Researcher: This site asks a binder to cover exposed aromatic and aliphatic side chains while accommodating the acidic residues beside them. The target is a bacterial HNH endonuclease signature motif containing protein, possibly one domain of it, and the binder has 69 residues.

Target sequence: MRSKNKPAPTKAEKAHADRLASMACVVCGSPGPSTVHHIKQRSFWYCVPLCQDCHQGPMLGIHGQKRAWTLAKMDETDALAATIERLNG

Starting binder: SDDIDDEDIDEIERKVEENPLYLVKQLKKMRERRIKGKKRRKLKKLLWKYPPKIIKAIQEEHARRRRQQ

Backbone model:
């Protein structure tokens, strides 16, 4: 038995990821390009744009001490909400 | 005020099923901190449930606008 790979992204999924990468960080506002953080690994629709510090930073980042997120009073669902609002707007 | 928020949220879910862009309006109010408490928590749950539909609706609306210009 072998693992089932996910299919290649659709045009809409690729366009979504590219648009997120061009955005400012949804936590701190640092201008783009941003990294794309997958809140939910199996879906492009649960991604948010984060600067390197808010993504990977040991003190500021979601994978570290989360200080940027605490200061902004945001969890990952708040970041997703902000991302979707920006997409509409 | 407390129990009313729960019933309003059930109607919001039906409205989102009919038009996912409706949730985007509610998210803007939430970001502006105009929605708090139980309603805020429910909206976050709805957001977690529907991102594919909402994002597809946004993309389709933007494509529609481009074709009309």
């Amino acid at each position: 038995m072998r693992s089932k790979n996910k299919p290649a992204p659709t045009k809409a999924e690729k366009a979504h990821a590219d648009r997120l990468a061009s955005m400012a960080c949804v936590v701190c506002g640092s201008p783009g390009p941003s990294t794309v953080h997958h809140i939910k690994q199996r879906s492009f629709w649960y991604c948010v744009p984060l600067c390197q510090d808010c993504h990977q930073g040991p003190m500021l980042g979601i994978h570290g001490q989360k200080r940027a997120w605490t200061l902004a009073k945001m969890d990952e669902t708040d970041a997703l909400a902000a991302t979707i609002e920006r997409l509409n707007g | 005020s407390d129990d009313i928020d729960d019933e309003d949220i059930d109607e919001i879910e039906r409205k989102v099923e009919e038009n996912p862009l409706y949730l985007v309006k509610q998210l803007k109010k939430m970001r502006e901190r105009r929605i708090k408490g139980k309603k805020r928590r429910k909206l976050k749950k709805l957001l977690w449930k529907y991102p594919p539909k909402i994002i597809k609706a946004i993309q389709e609306e933007h494509a529609r606008r481009r074709r009309q210009q």

Modeller: The structures and binding effects here are all computed, so experiments might show something different. The binder's second and third helices lie against the target's hydrophobic Trp45, Tyr46, Leu80, Ala81 and Ile84, with basic side chains reaching its Asp75, Asp78 and Glu85. Each variant is made from, and compared with, the best design so far, called the reference.

Researcher: Can K28R with P51A be regarded as beneficial for engaging the target?

Modeller: Yes, the pair is predicted to be beneficial and becomes the reference. On the second helix, Arg28 rests against target Glu85 as lysine did. On the third, Ala51 keeps target Tyr46 but leaves Trp45. Removing a proline may relax the helix, though neither change is tested alone.

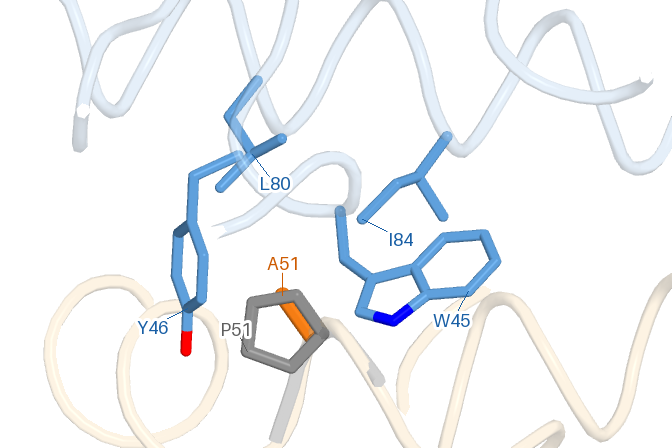
P51A near target Trp45, Tyr46, Leu80 and Ile84, with the old side chain gray, the new one orange and target residues blue. Here and below, any dashes link polar atoms that lie close in one sampled model; the description keeps to bonds found in a majority of the models.

Researcher: True or false: relative to the reference, R31N with K49V would favor binding.

Modeller: False; predicted binding is about the same, so neither is kept. Asn31 trades the salt bridge to target Glu85 for hydrogen bonds to that residue and the backbone of target Ala81, which may compensate. Binder position 49 only grazes target Tyr46 with either side chain.

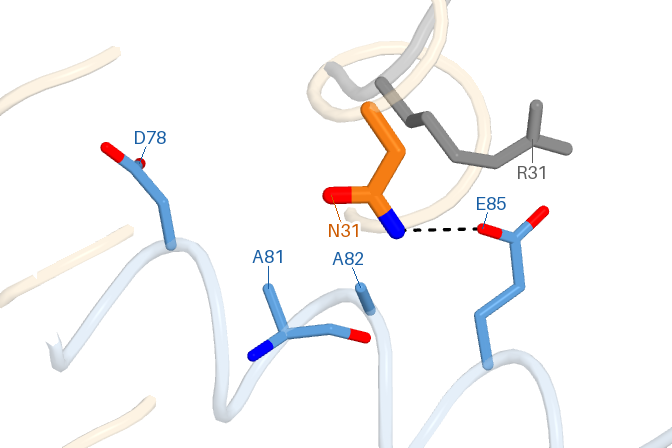
R31N beside target Asp78, Ala81, Ala82 and Glu85.

Researcher: Assuming the K44A variant were built, would it beat the reference?

Modeller: Probably not; they are predicted to be even, and Lys44 stays. Alanine gives up the third helix's salt bridges from this position to target Asp75 and Asp78, and hardly reaches Thr77. Binder Arg40 picks up target Asp75, possibly covering the loss.

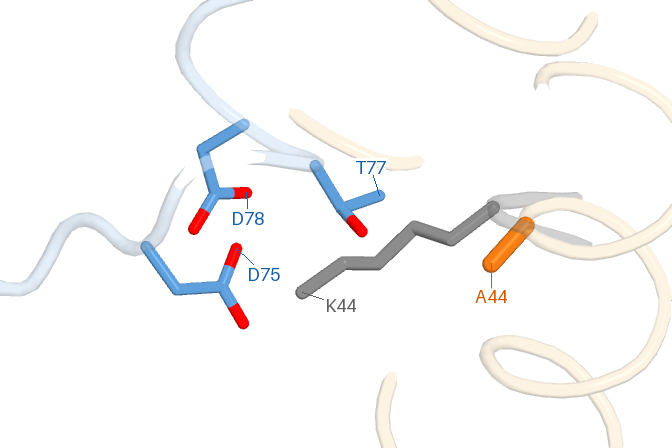
K44A beside target Asp75, Thr77 and Asp78.

Researcher: What would you expect if L47M were applied to the binder?

Modeller: Expect weaker binding, so Leu47 stays. From the third helix, leucine sits against target Leu80 and Ala81, and methionine also reaches Thr77 and Ile84. However, binder Leu27 loses target Ile84. The longer, more flexible chain may disturb its neighbors' fit despite touching more.

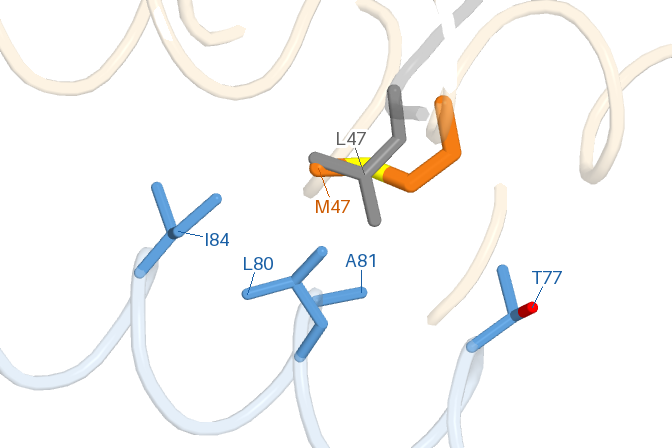
L47M among target Thr77, Leu80, Ala81 and Ile84.

Researcher: Evaluate the effect of P52N on affinity.

Modeller: Predicted affinity decreases, and the change is dropped. Binder Pro52 lies against both target Trp45 and Tyr46, whereas asparagine keeps only Trp45. Proline's nonpolar ring plausibly suits these aromatic faces better than a polar amide does.

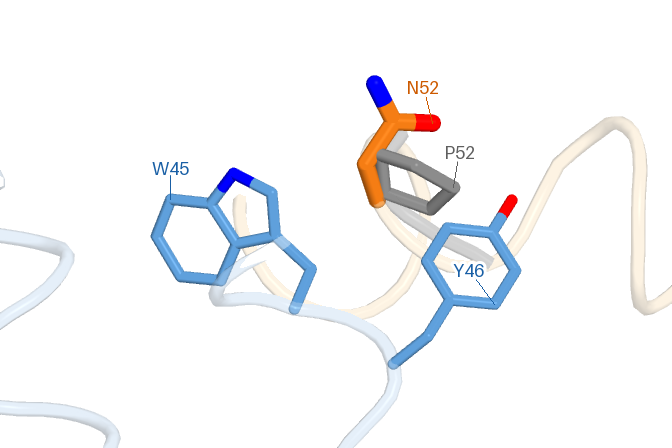
P52N against target Trp45 and Tyr46.

Researcher: True or false: L27F with I55V strengthens binding.

Modeller: False; modelled binding gets weaker, and the reference stands. On the second helix, Phe27 keeps target Ala81 but loses Ile84. On the third, Val55 still meets target His16, Trp45 and Ile84, with one carbon fewer. Either an awkward ring or thinner packing could be responsible.

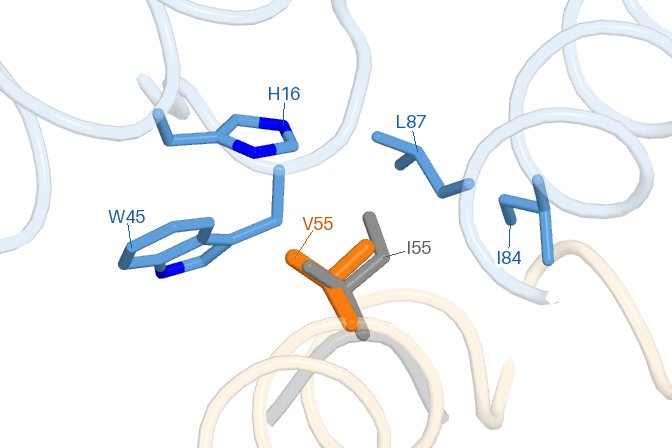
I55V among target His16, Trp45, Ile84 and Leu87.

Researcher: Can I58W be regarded as beneficial?

Modeller: No, it is predicted to be detrimental, so Ile58 remains. Late in the third helix, tryptophan keeps target Leu87 and Asn88, adds Arg19 and hydrogen bonds to the Leu87 backbone. But binder His62 loses target Asn88, and binder Leu27 loses target Ile84. Accommodating the large ring may cost more than it gains.

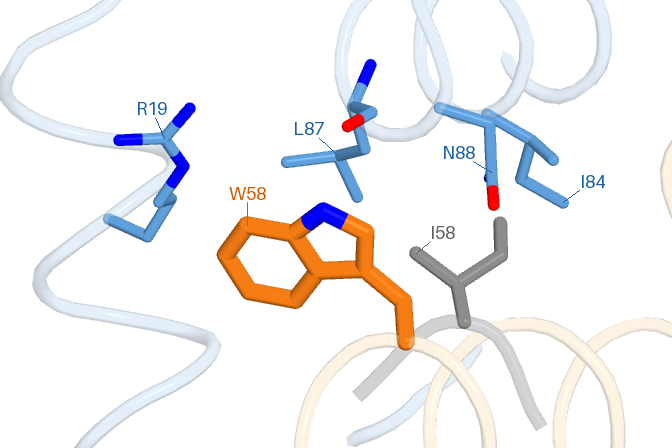
I58W near target Arg19, Ile84, Leu87 and Asn88.

Researcher: True or false: relative to the reference, W48L would favor binding.

Modeller: True, by prediction, and this variant becomes the reference. On the third helix, Trp48 touches target Ile39, Lys40, Tyr46 and Leu80. Leucine touches target Tyr46 and Thr77 and preserves the backbone hydrogen bond to Tyr46, while binder Ile55 gains target Leu87. A smaller side chain may let the helix settle better.

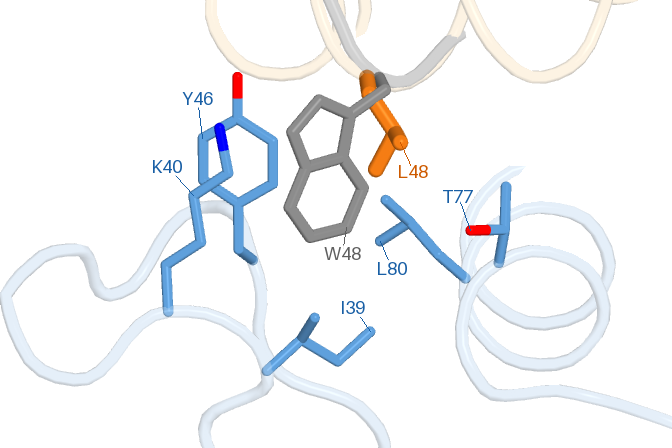
W48L among target Ile39, Lys40, Tyr46, Thr77 and Leu80.

Researcher: Assuming a variant with E7M, K38A and L48F were built, would it beat the reference?

Modeller: Most likely yes, the predictions say, and all three carry forward. Phe48 recovers target Ile39 and Lys40, leaves Thr77 and keeps both interactions with Tyr46. It may offer aromatic reach without tryptophan's bulk. Binder positions 7 and 38 make no lasting target contact before or after, but their contribution cannot be excluded.

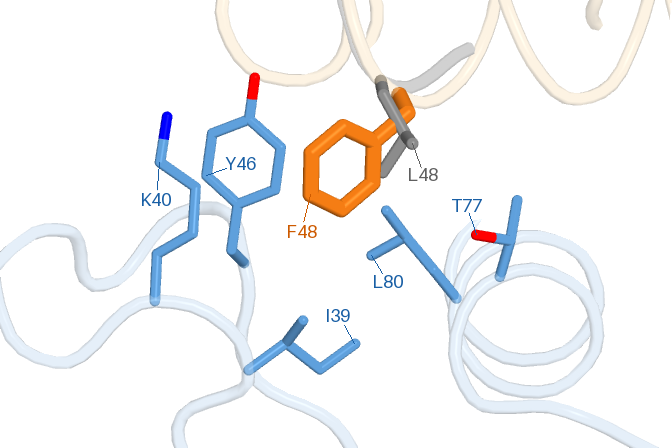
L48F among target Ile39, Lys40, Tyr46, Thr77 and Leu80.

Researcher: What would you expect from H62Q?

Modeller: Expect roughly unchanged binding, so His62 stays. Near the third helix's end, histidine leans on target Asn88 and hydrogen bonds to its backbone. Glutamine bonds instead to target Arg19 and the Leu87 backbone, apparently an even exchange of polar contacts.

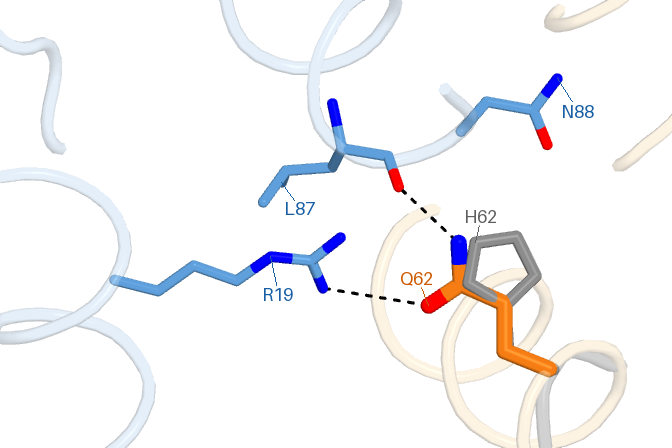
H62Q near target Arg19, Leu87 and Asn88.

Researcher: Evaluate the effect of I55Y on affinity.

Modeller: There is no discernible effect on computed affinity, and Ile55 is retained. Tyrosine meets the same target residues, His16, Trp45, Ile84 and Leu87. This patch seems to have room for a ring without rewarding it.

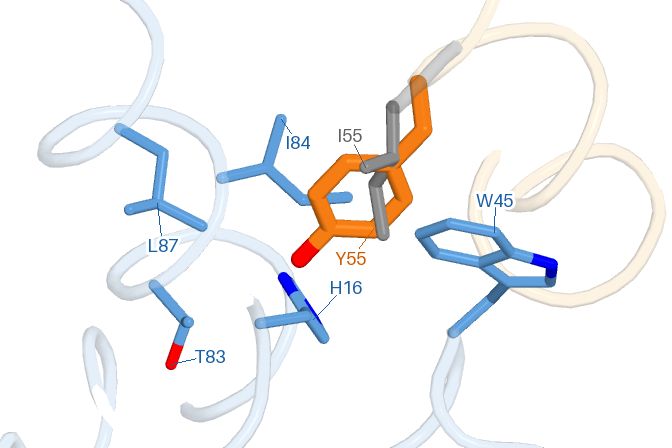
I55Y among target His16, Trp45, Ile84 and Leu87.

Researcher: True or false: combining L27I, R33Q and F48Y strengthens binding.

Modeller: False; predicted binding gets far weaker, and none is kept. Ile27 holds target Ala81 but loses Ile84 and Glu85. In the binder's loop, Gln33 gives up arginine's contacts with target Lys73 and the Ala72 backbone. Tyr48 keeps target Tyr46 but exchanges Ile39 and Lys40 for Leu80 and a hydrogen bond to Thr77. Its hydroxyl may redirect the ring, though the blame cannot be assigned to one change.

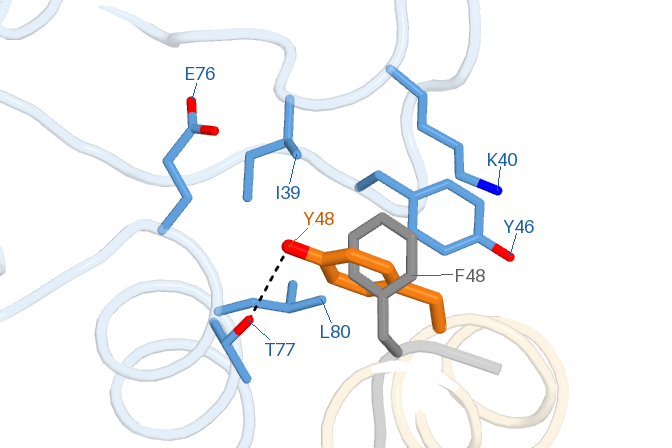
F48Y among target Ile39, Lys40, Tyr46, Thr77 and Leu80.

Researcher: Can R40Q be regarded as beneficial?

Modeller: No, it is modelled as detrimental, so the binder keeps Arg40. Early in the third helix, arginine forms a salt bridge with target Asp78, while the shorter, neutral glutamine finds no stable partner. Positive charge probably matters opposite this acidic patch, although packing also shifts elsewhere.

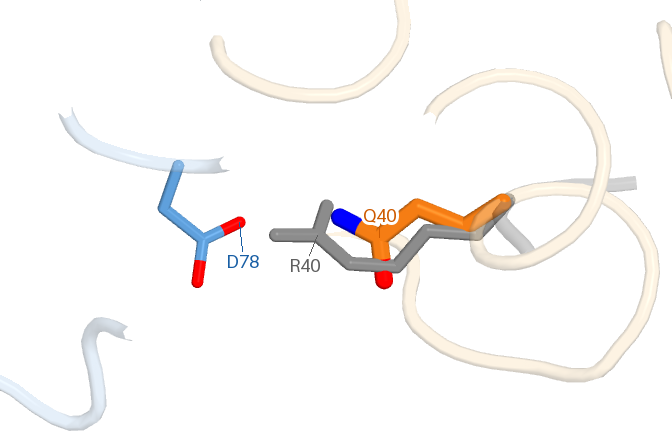
R40Q opposite target Asp78.

Researcher: True or false: relative to the reference, R31A, R33Y and I58N together would favor binding.

Modeller: False; they are predicted to disfavor it and are discarded. Ala31 loses the salt bridge to target Glu85, and Tyr33 bonds to the backbone of target Lys73 instead of Ala72. Asn58 adds hydrogen bonds to target Arg19, Asn88 and the Leu87 backbone, while binder His62 loses target Asn88. New polar bonds must repay the cost of shedding water and may not offset the losses, but the three effects are entangled.

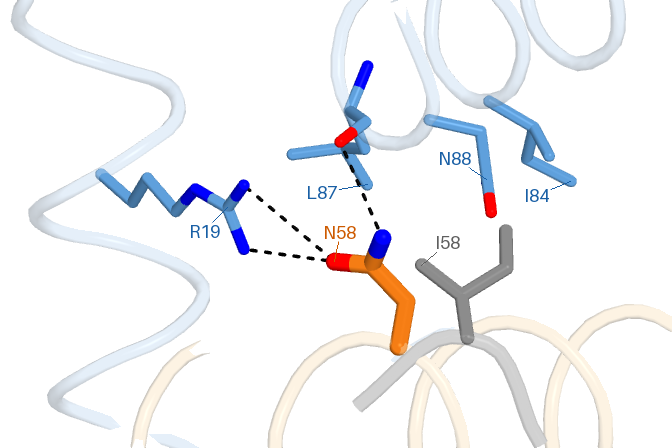
I58N near target Arg19, Ile84, Leu87 and Asn88.

Researcher: Assuming the L47Y variant were built, would it beat the reference?

Modeller: Probably not; it is predicted to fall far short, and Leu47 stays. Tyrosine keeps target Ala81 and Ile84 but loses Leu80, and binder Leu27 comes away from target Ile84 and Glu85. Together with the methionine result, this suggests a space closely fitted to leucine.

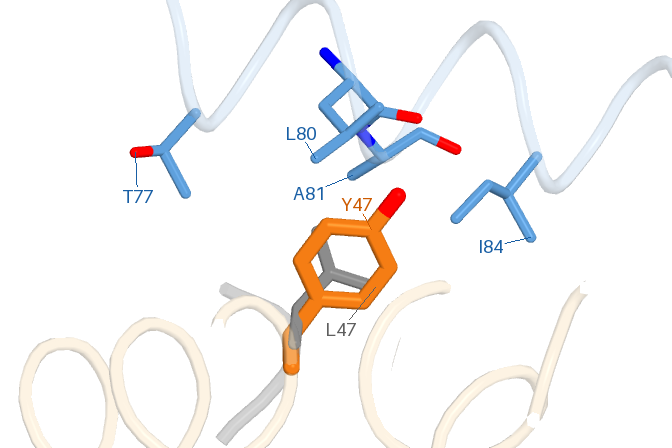
L47Y among target Thr77, Leu80, Ala81 and Ile84.

Researcher: What would you expect if P52L were applied?

Modeller: Expect weaker binding, so Pro52 remains. Leucine still touches target Trp45 and Tyr46, so the local contacts do not explain the drop, though binder Leu27 and Arg31 lose some packing. Since asparagine also falls short, proline's compact shape or backbone constraint may be what counts.

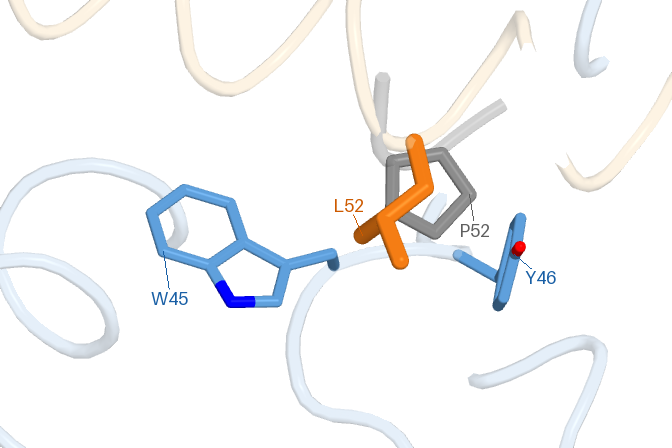
P52L against target Trp45 and Tyr46.

Researcher: Evaluate the effect of R33G on affinity.

Modeller: No discernible effect is predicted, and the reference stands. Glycine loses arginine's hydrogen bond to the backbone of target Ala72 and its contact with target Lys73. These loop contacts appear dispensable, perhaps because holding a flexible side chain still cancels the gain.

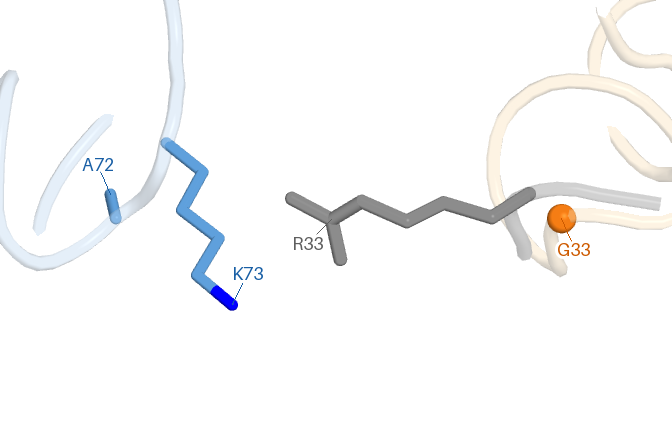
R33G beside target Ala72 and Lys73.

Researcher: Which design is best overall?

Modeller: The one carrying E7M, K28R, K38A, W48F and P51A. It is predicted to bind far better than the start, with a confidently modelled interface.

Final binder: SDDIDDMDIDEIERKVEENPLYLVKQLRKMRERRIKGAKRRKLKKLLFKYAPKIIKAIQEEHARRRRQQ

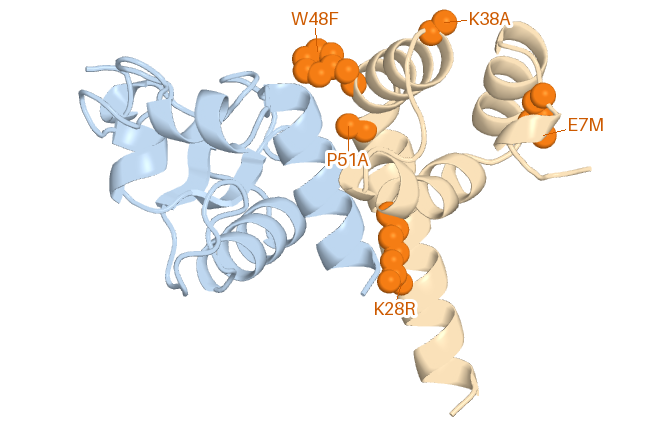
The whole final complex, with the target pale blue, the binder pale orange and side chains that differ from the start as orange spheres.

Researcher: What does this target want from a binder?

Modeller: The predictions favor a closely fitted hydrophobic center on the binder's third helix. That means leucine at 47 against target Leu80, Ala81 and Ile84, and proline at 52 against target Trp45 and Tyr46. At 48, leucine is preferred to tryptophan, and phenylalanine features in the best combination, as does alanine at 51. Position 55 accepts isoleucine or tyrosine. Isoleucine is best left at 58 and leucine at 27, though the evidence for 27 comes only from combined changes.

Around that center, they favor binder Arg40 facing target Asp78, while binder positions 33, 44 and 62 each tolerate a replacement. They argue against methionine or tyrosine at 47, asparagine or leucine at 52, tryptophan at 58 and neutral glutamine at 40. Extra contacts from one side chain deserve caution whenever its neighbors lose theirs.